# Antibody swaps against a bacterial RNA-binding protein

The target is an RNA-binding protein from a Betaproteobacteria bacterium, possibly a single domain of it.

Target sequence: MKLWIGNIAPGTSDDEIKELLKKYSAQLECSTIEHVEGDGSRPAAMIEFSKGSTSALENLRLRLNGMYWKGRALVCSTMRF

Starting antibody Fv, with heavy (HC) and light (LC) chains each numbered sequentially: VH: DVQLQQSGAELVRPGASVKLSCKASGYTFTDSELHWVKQTPVHGLEWIGAIDPYDDETAYSQKFKGKATKTADKSSSTAYMELRSLTSEDSAVYYCTISPPGRAPFGYWGQGTLVTVSS VL: DIVMTQSPKSMSMSVGERVTLSCKASENVNNFLSWYQQKPEQSPKLLIYGASNRYTGVPDRFTGSGSATDFTLTLSSVQAEDLADYYCGQASEFPLTFGAGTKLELK

In silico complex, binder last:
């Protein structure tokens, strides 16, 4: 299960992303974070989860999507492969 | 039926403080940041800052740091903004607005609170 | 801070005319651009969000377009009830910033 988070503040660390995810979801466990820089002005992250359900992931997406974090409005999408 | 009901107009003297309120209903209060916006004829719409009632995290426009203090009361679903050391520059209409999850950002605005600072 | 520049400052129109309002951002805001309508003694009313999405209840004569730094609001056929002030605002990053507005007047 994967979550895409876009419009992240430049220079955001993996630890900051993990803290955000823990704060808003108790049922999901992050396994990997892949950074996508683009042109560097609005980086994104692809997060893979090792633990949790599809409904827990959708609840997390709904809570984070449009939320301001580190001064940026997050754009969140779920992905499945 | 999301609603934001703001407190009534204020007539205050220079140097005083005022505490404005914005009572929210029709959504889960802790699910959205609540933003404050100032409007004057001279400067138009100016963002003051936001508070996230989930954890009381705040952000302020640099212009309003030290002028405005935001709080939230989860039990009453009410956000507050205190303006201190009032001057004529603080005379304005003050709005609250929100971006609830799954809805258009800033689709809901309070009716505004007129603050008039006069001697 | 991202500066939002609106033009024109005002315009006078007849009912039925096509109107185009401009909003330019000093930095790339992607599609995080909203348009607001404000009538006297009322709160701002969201018209368009995400550059081009009409908000609920907004007539289809209102069309938003553009991305990155250059945005437009088009009214295909102005109605009397459309006479108001129009603001753009960027919603991408703090501090949120607004244009100075365009006043749309009848004749």
């Amino acid at each position: 299960m994967k979550l895409w988070i876009g419009n992240i503040a430049p220079g955001t660390s993996d630890d900051e992303i993990k803290e955000l995810l823990k704060k808003y979801s108790a049922q999901l466990e992050c396994s990997t974070i892949e950074h996508v820089e683009g042109d560097g002005s609005r980086p994104a992250a692809m997060i893979e989860f090792s633990k949790g359900s599809t409904s827990a992931l959708e609840n997390l997406r709904l809570r984070l999507n449009g939320m301001y974090w580190k001064g940026r409005a997050l754009v969140c999408s779920t992905m499945r492969f | 039926d999301v609603q934001l009901q703001q407190s009534g107009a204020e007539l205050v003297r220079p140097g005083a403080s005022v505490k404005l309120s914005c009572k929210a209903s029709g959504y889960t209060f802790t699910d959205s940041e609540l933003h404050w916006v100032k409007q004057t004829p001279v400067h138009g719409l100016e963002w003051i800052g936001a508070i996230d009632p989930y954890d009381d995290e705040t952000a302020y426009s640099q212009k309003f740091k030290g002028k405005a203090t935001k709080t939230a009361d989860k039990s009453s679903s009410t956000a507050y903004m205190e303006l201190r050391s009032l001057t004529s520059e603080d005379s304005a209409v003050y709005y609250c607005t929100i971006s609830p999850p799954g809805r258009a950002p800033f689709g809901y605005w309070g009716q505004g609170t007129l603050v008039t600072v006069s001697s | 801070d991202i500066v939002m520049t609106q033009s024109p400052k005002s315009m006078s129109m007849s009912v039925g005319e096509r109107v185009t309002l401009s909003c330019k951002a000093s930095e790339n805001v992607n599609n995080f651009l909203s348009w607001y309508q404000q009538k006297p003694e009322q709160s701002p009313k969201l018209l368009i969000y995400g550059a081009s999405n009409r908000y609920t209840g907004v007539p289809d004569r209102f069309t938003g377009s553009g991305s990155a730094t250059d945005f437009t609001l088009t009214l295909s056929s102005v109605q009397a009830e459309d006479l108001a002030d129009y603001y753009c605002g960027q919603a991408s990053e703090f501090p949120l910033t607004f244009g100075a507005g365009t006043k749309l007047e009848l004749k």

Every structure here is computed, and every outcome comes from comparing predictions rather than measurements.

## Round 1: HC E33W

Does HC E33W give better affinity than the starting design has? Yes, predicted affinity improves.

In CDR-H1, both glutamate and tryptophan lie against target Y68 and hydrogen-bond to its backbone. The indole may suit that aromatic neighbor better, offering a broad, uncharged surface. Nearby, HC D31 gains a salt bridge to target R63, while HC D55 stops packing against target K23. This variant becomes the parent sequence.

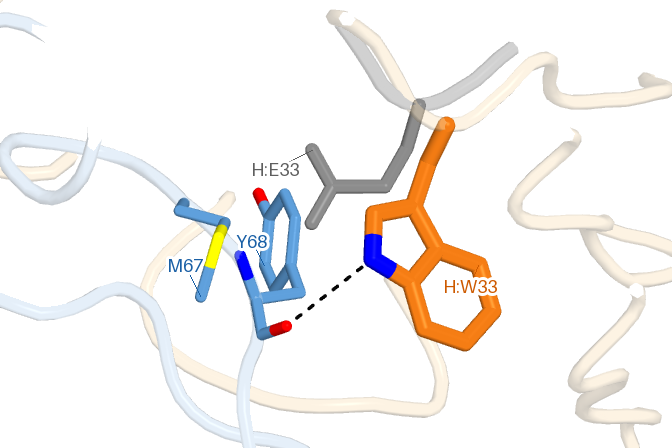
HC E33W beside target M67 and Y68, with the old side chain gray, the new one orange and target residues blue. Each close-up shows one of several predicted models, with close polar atoms joined by dashes; the text follows the consensus of the predictions, so the two can differ.

## Round 2: LC N30Q

Is LC N30Q likely to harm binding? No, it is predicted to be neutral.

This CDR-L1 asparagine only grazes target N7 and R42, and the longer amide of glutamine does the same. The parent sequence keeps asparagine.

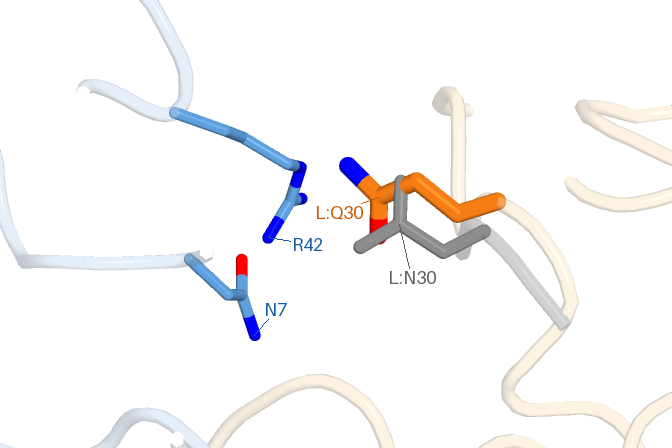
LC N30Q with target N7 and R42.

## Round 3: LC F94Y

Does LC F94Y make the antibody bind better? No, modelled binding is far worse.

Either ring at this CDR-L3 position rests against target Y68 and G71, with a main-chain hydrogen bond to G71. LC E93 even gains packing against target R72, so the contacts do not explain the drop. Perhaps the site accommodates the added hydroxyl poorly.

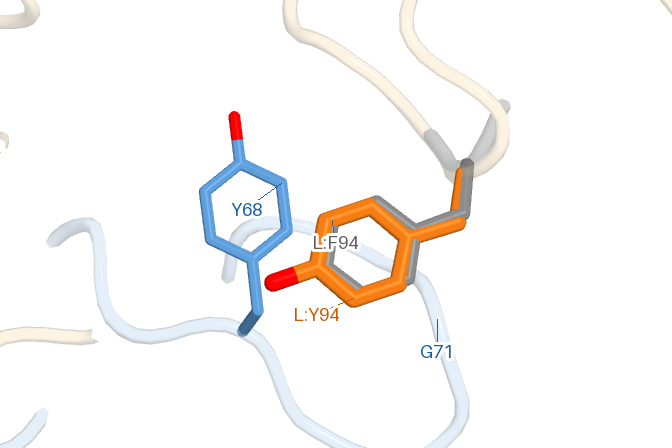
LC F94Y with target Y68 and G71.

## Round 4: HC P101E

Is it true that HC P101E makes a weaker binder? Yes, a much weaker one in the prediction.

The CDR-H3 proline brushes target L62 and R63, whereas glutamate finds no lasting partner. Target R63 also loses its hydrogen bond with HC T30 and its salt bridge with HC D31. Proline's rigidity may support the neighboring loop's fit.

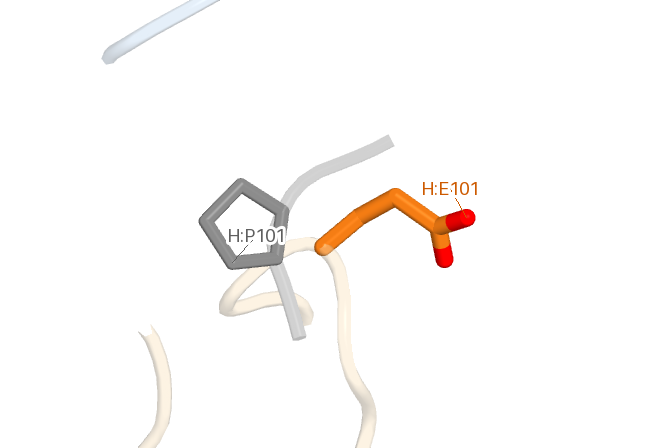
HC P101E, with the parent structure overlaid on the variant's pose.

## Round 5: HC F106L

How does HC F106L change affinity? It lowers predicted affinity sharply.

Phenylalanine in CDR-H3 makes only glancing contact with target Y68, and leucine holds none consistently. HC T30 and D31 again let go of target R63, suggesting that the ring helps position the binding loops.

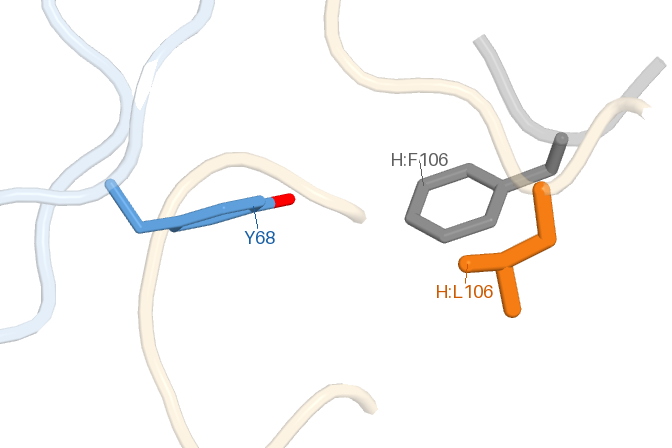
HC F106L with target Y68.

## Round 6: LC F94L

Does LC F94L disrupt association with the target? Yes, computed association suffers badly.

Leucine keeps phenylalanine's contacts with target Y68 and G71, but HC W33 no longer packs against Y68. The salt bridge to target R63 passes from HC D31 to HC D52, and HC D55 regains packing against target K23. The phenyl ring may help organize the side chains around target Y68.

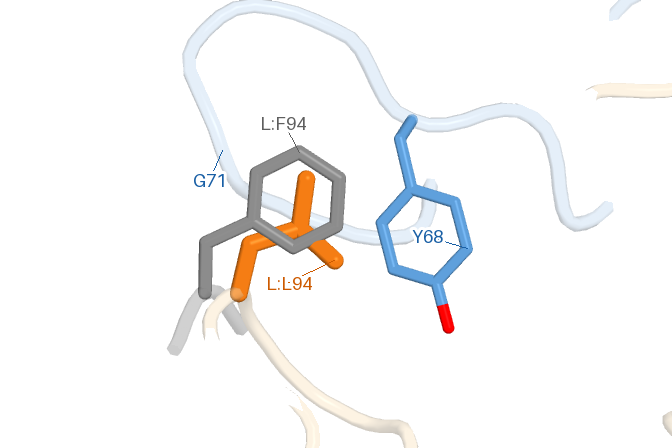
LC F94L with target Y68 and G71.

## Round 7: LC N30H

Does LC N30H give better affinity than the parent sequence has? No, predicted affinity is poorer.

Histidine packs against target R42 and hydrogen-bonds to it, where asparagine hardly reaches it. However, HC T30 loses its backbone hydrogen bond to target R63. A local gain may come at the expense of the fit elsewhere.

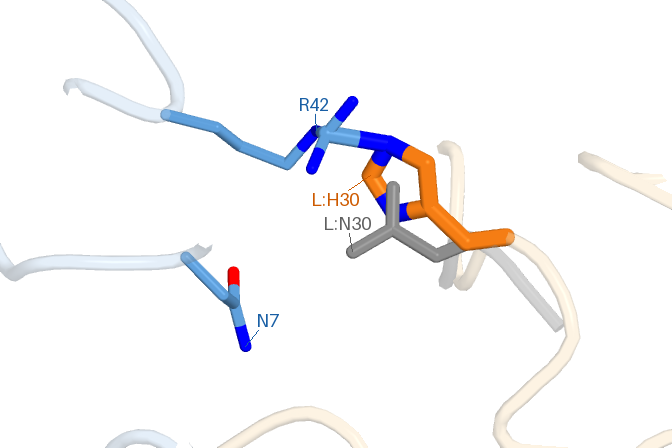
LC N30H with target N7 and R42.

## Round 8: HC F106R

Is HC F106R likely to be harmful? Yes, it is expected to weaken binding.

Arginine skims target Y68, as phenylalanine does. LC E27 gains a salt bridge to target R42, and LC F32 meets target G66. Yet HC T30 and D31 lose their bonds to target R63, and HC W33 loses its hydrogen bond to target Y68. As with leucine, removing the ring seems to unsettle the heavy chain's contacts.

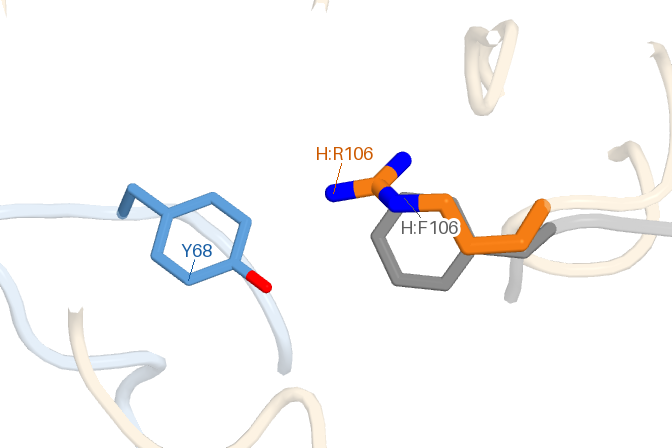
HC F106R with target Y68.

## Round 9: LC E93Y

Does the antibody bind better with LC E93Y? No, it is predicted to bind much worse.

This CDR-L3 glutamate forms a salt bridge with target R72, whereas neutral tyrosine only leans against it. Neighboring LC S92 also loses its backbone hydrogen bond to target N7. Packing appears to be a poor substitute for charge pairing here.

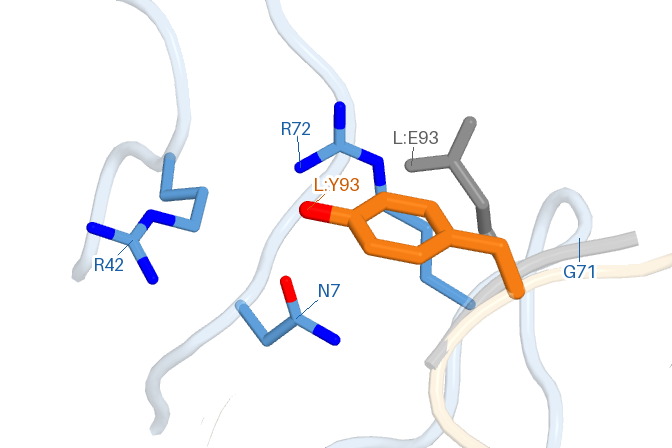
LC E93Y with target N7, R42, G71 and R72.

## Round 10: HC Y54W

Is it true that HC Y54W weakens the binder? Yes, modelled binding is weaker.

Both rings at this CDR-H2 position sit against the target's helical K23 and Y24, but only tyrosine hydrogen-bonds to the K23 backbone. Losing its hydroxyl probably accounts for the decline.

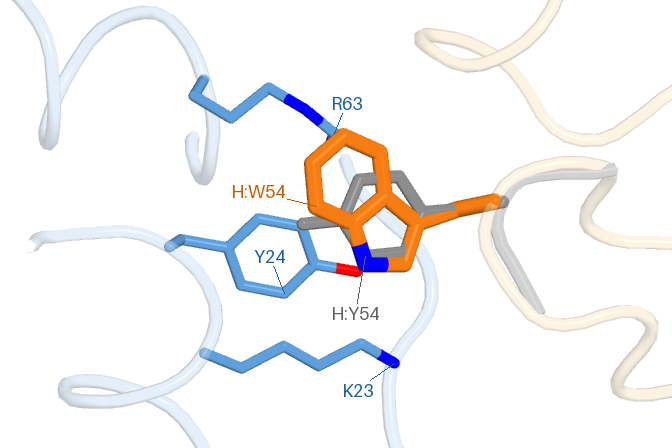
HC Y54W with target K23, Y24 and R63.

## Round 11: LC N30F

What does LC N30F do to affinity? It lowers the computed affinity.

Phenylalanine turns asparagine's faint contact into packing against target N7, R42 and V75. LC E27 gains a salt bridge to target R42, and LC E93 packs against target R72. Meanwhile, HC T30 and D31 release target R63, and HC W33 loses its hydrogen bond to target Y68. Like histidine, this ring may shift the target relative to the heavy chain.

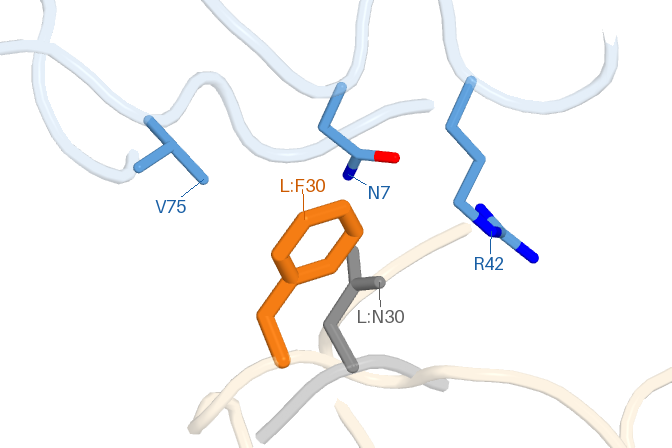
LC N30F with target N7, R42 and V75.

## Round 12: HC P101L

Does HC P101L disrupt association? Yes, predicted association weakens.

Leucine presses against target R63 and M67, going beyond proline's light touch, and LC E27 and E93 gain the same contacts as with LC N30F. But the same bonds from HC T30, D31 and W33 disappear. Together with the glutamate result, this suggests that proline matters for loop shape.

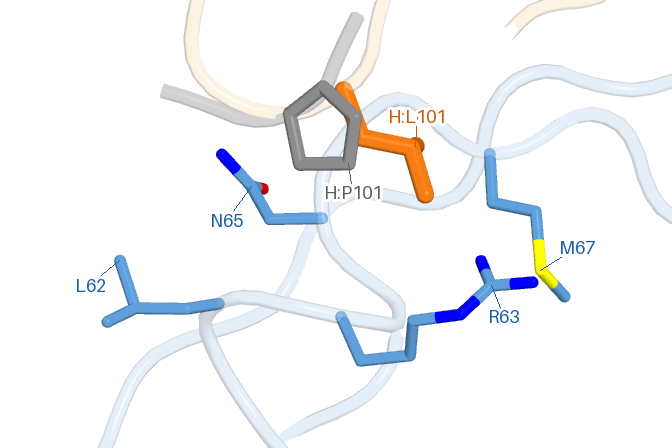
HC P101L with target L62, R63, N65 and M67.

## Round 13: LC N30D

Does LC N30D improve on the parent sequence's affinity? No, predicted affinity is about equal.

Aspartate loses the faint contact with target N7 and still only grazes target R42, forming no salt bridge despite the opposite charges. The swap is not kept.

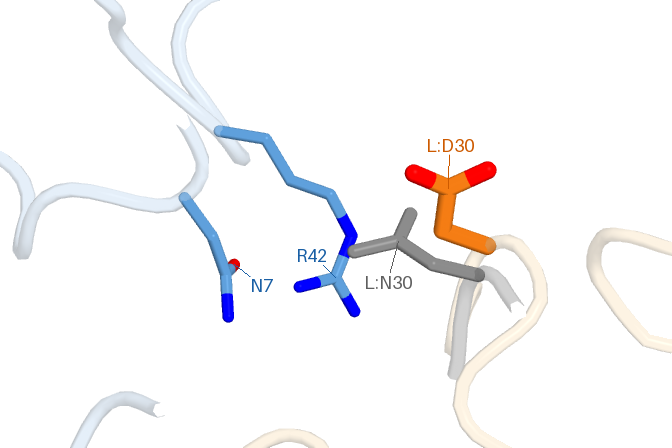
LC N30D with target N7 and R42.

## Round 14: LC A91S

Is LC A91S likely to hurt binding? No, its computed effect is about neutral.

This CDR-L3 residue hydrogen-bonds to target Y68 through its own backbone, which serine does too. The added hydroxyl finds no target partner, and the parent sequence keeps alanine.

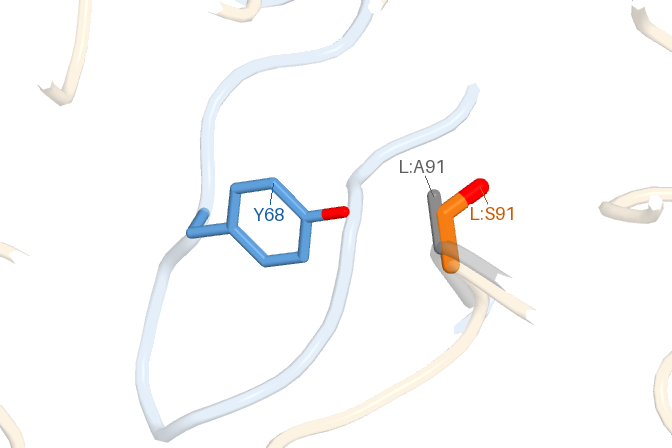
LC A91S with target Y68.

## Round 15: LC S92V

Does LC S92V make the antibody bind better? Yes, predicted binding goes up.

Valine gives up serine's side-chain hydrogen bond to target N7 but preserves this CDR-L3 position's backbone bonds to target N7 and A73. It adds packing against target R42, while LC E93 settles against target R72. Its branched, nonpolar side chain may suit the hydrocarbon stretch of arginine. The swap joins HC E33W in the parent sequence.

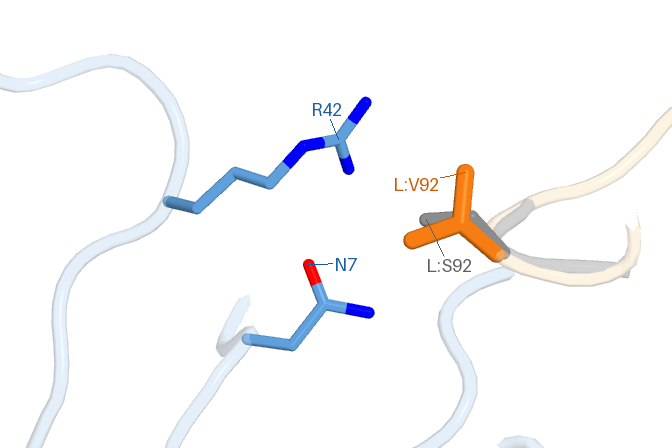
LC S92V with target N7 and R42.

## Round 16: LC F94Y

Is it true that LC F94Y weakens the updated parent sequence? Yes, it is predicted to bind far more weakly.

Phenylalanine sits against target Y68 and G71, but with tyrosine the complex cannot be placed reliably, so contacts cannot be compared. The outcome echoes the same swap made before LC V92 was present.

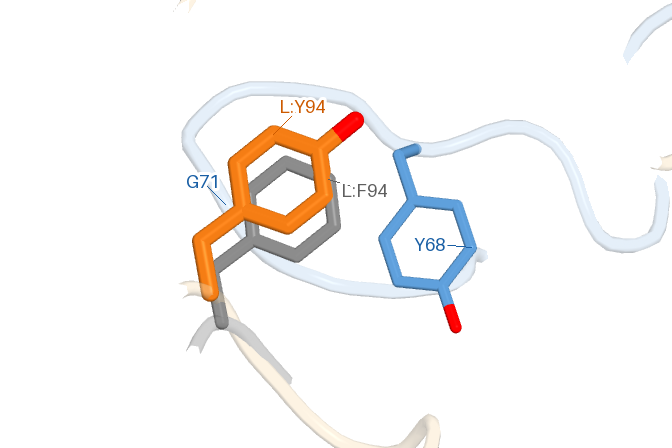
LC F94Y in the updated parent sequence, with target Y68 and G71.

## Round 17: LC F94V

How does LC F94V affect affinity? Expected affinity falls steeply.

The modelled arrangement is again too uncertain to interpret. Valine is plausibly too small to replace the ring against target Y68 and G71. Alongside tyrosine and leucine, it points to a site that favors phenylalanine's particular shape.

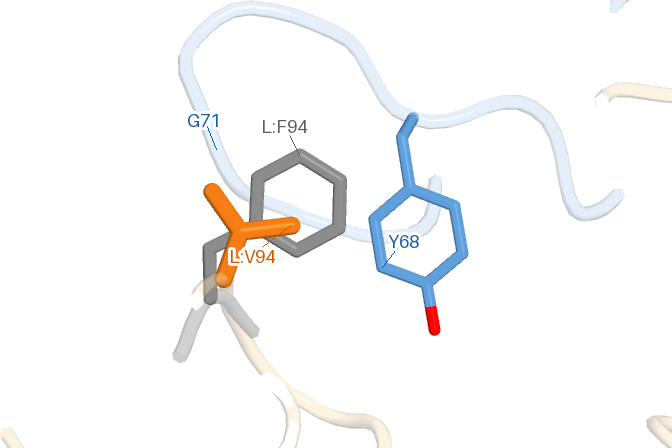
LC F94V with target Y68 and G71.

## Round 18: HC D31W

Does HC D31W disrupt association? No, modelled association is essentially unchanged.

In CDR-H1, aspartate's salt bridge with target R63 gives way to tryptophan packing against that arginine, and LC E93 loses its packing against target R72. The gains and losses may roughly cancel. Aspartate stays.

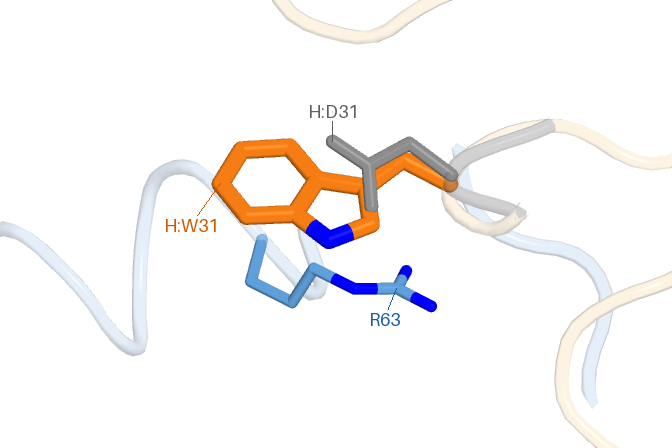
HC D31W with target R63.

## The design with HC E33W and LC S92V

The best design carries HC E33W and LC S92V. It is predicted to bind far better than the starting antibody, and its interface is modelled with confidence.

Final sequence: VH: DVQLQQSGAELVRPGASVKLSCKASGYTFTDSWLHWVKQTPVHGLEWIGAIDPYDDETAYSQKFKGKATKTADKSSSTAYMELRSLTSEDSAVYYCTISPPGRAPFGYWGQGTLVTVSS VL: DIVMTQSPKSMSMSVGERVTLSCKASENVNNFLSWYQQKPEQSPKLLIYGASNRYTGVPDRFTGSGSATDFTLTLSSVQAEDLADYYCGQAVEFPLTFGAGTKLELK

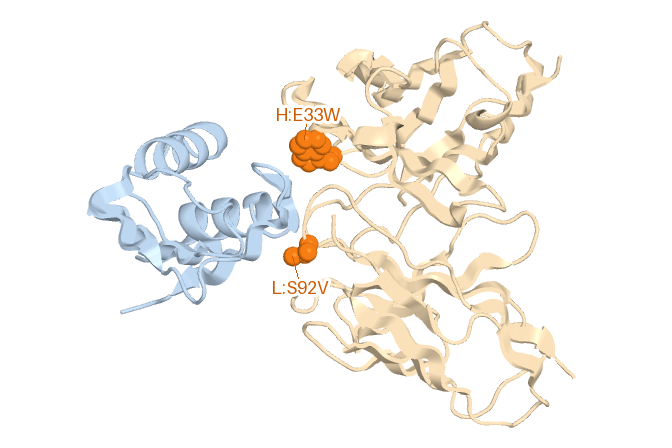
The whole final complex, with the target pale blue, the binder pale orange and the HC W33 and LC V92 side chains as orange spheres.

## What this target wants from a binder

The predictions favor surrounding target Y68 with HC W33 and H35 and LC F94 and L96. Tryptophan is preferred over glutamate at HC 33, while tyrosine, leucine and valine are all poor replacements at LC 94.

In CDR-L3, they favor a small, branched hydrophobic residue at LC 92 against target R42, with its backbone bonds intact. They also favor glutamate at LC 93, which pairs with target R42 and R72 in the final design.

Along the target's helices, the favored design holds K23 with the hydrogen-bonding HC Y54 and the acidic HC D55. It holds target R63 with the HC T30 backbone and HC 31, where aspartate and tryptophan serve about equally.

The predictions argue against replacing HC P101 or F106, however little they touch the target, and against rings at LC 30, where asparagine, glutamine and aspartate are tolerated. New contacts tend not to pay when they cost the heavy chain its hold on target R63 or Y68.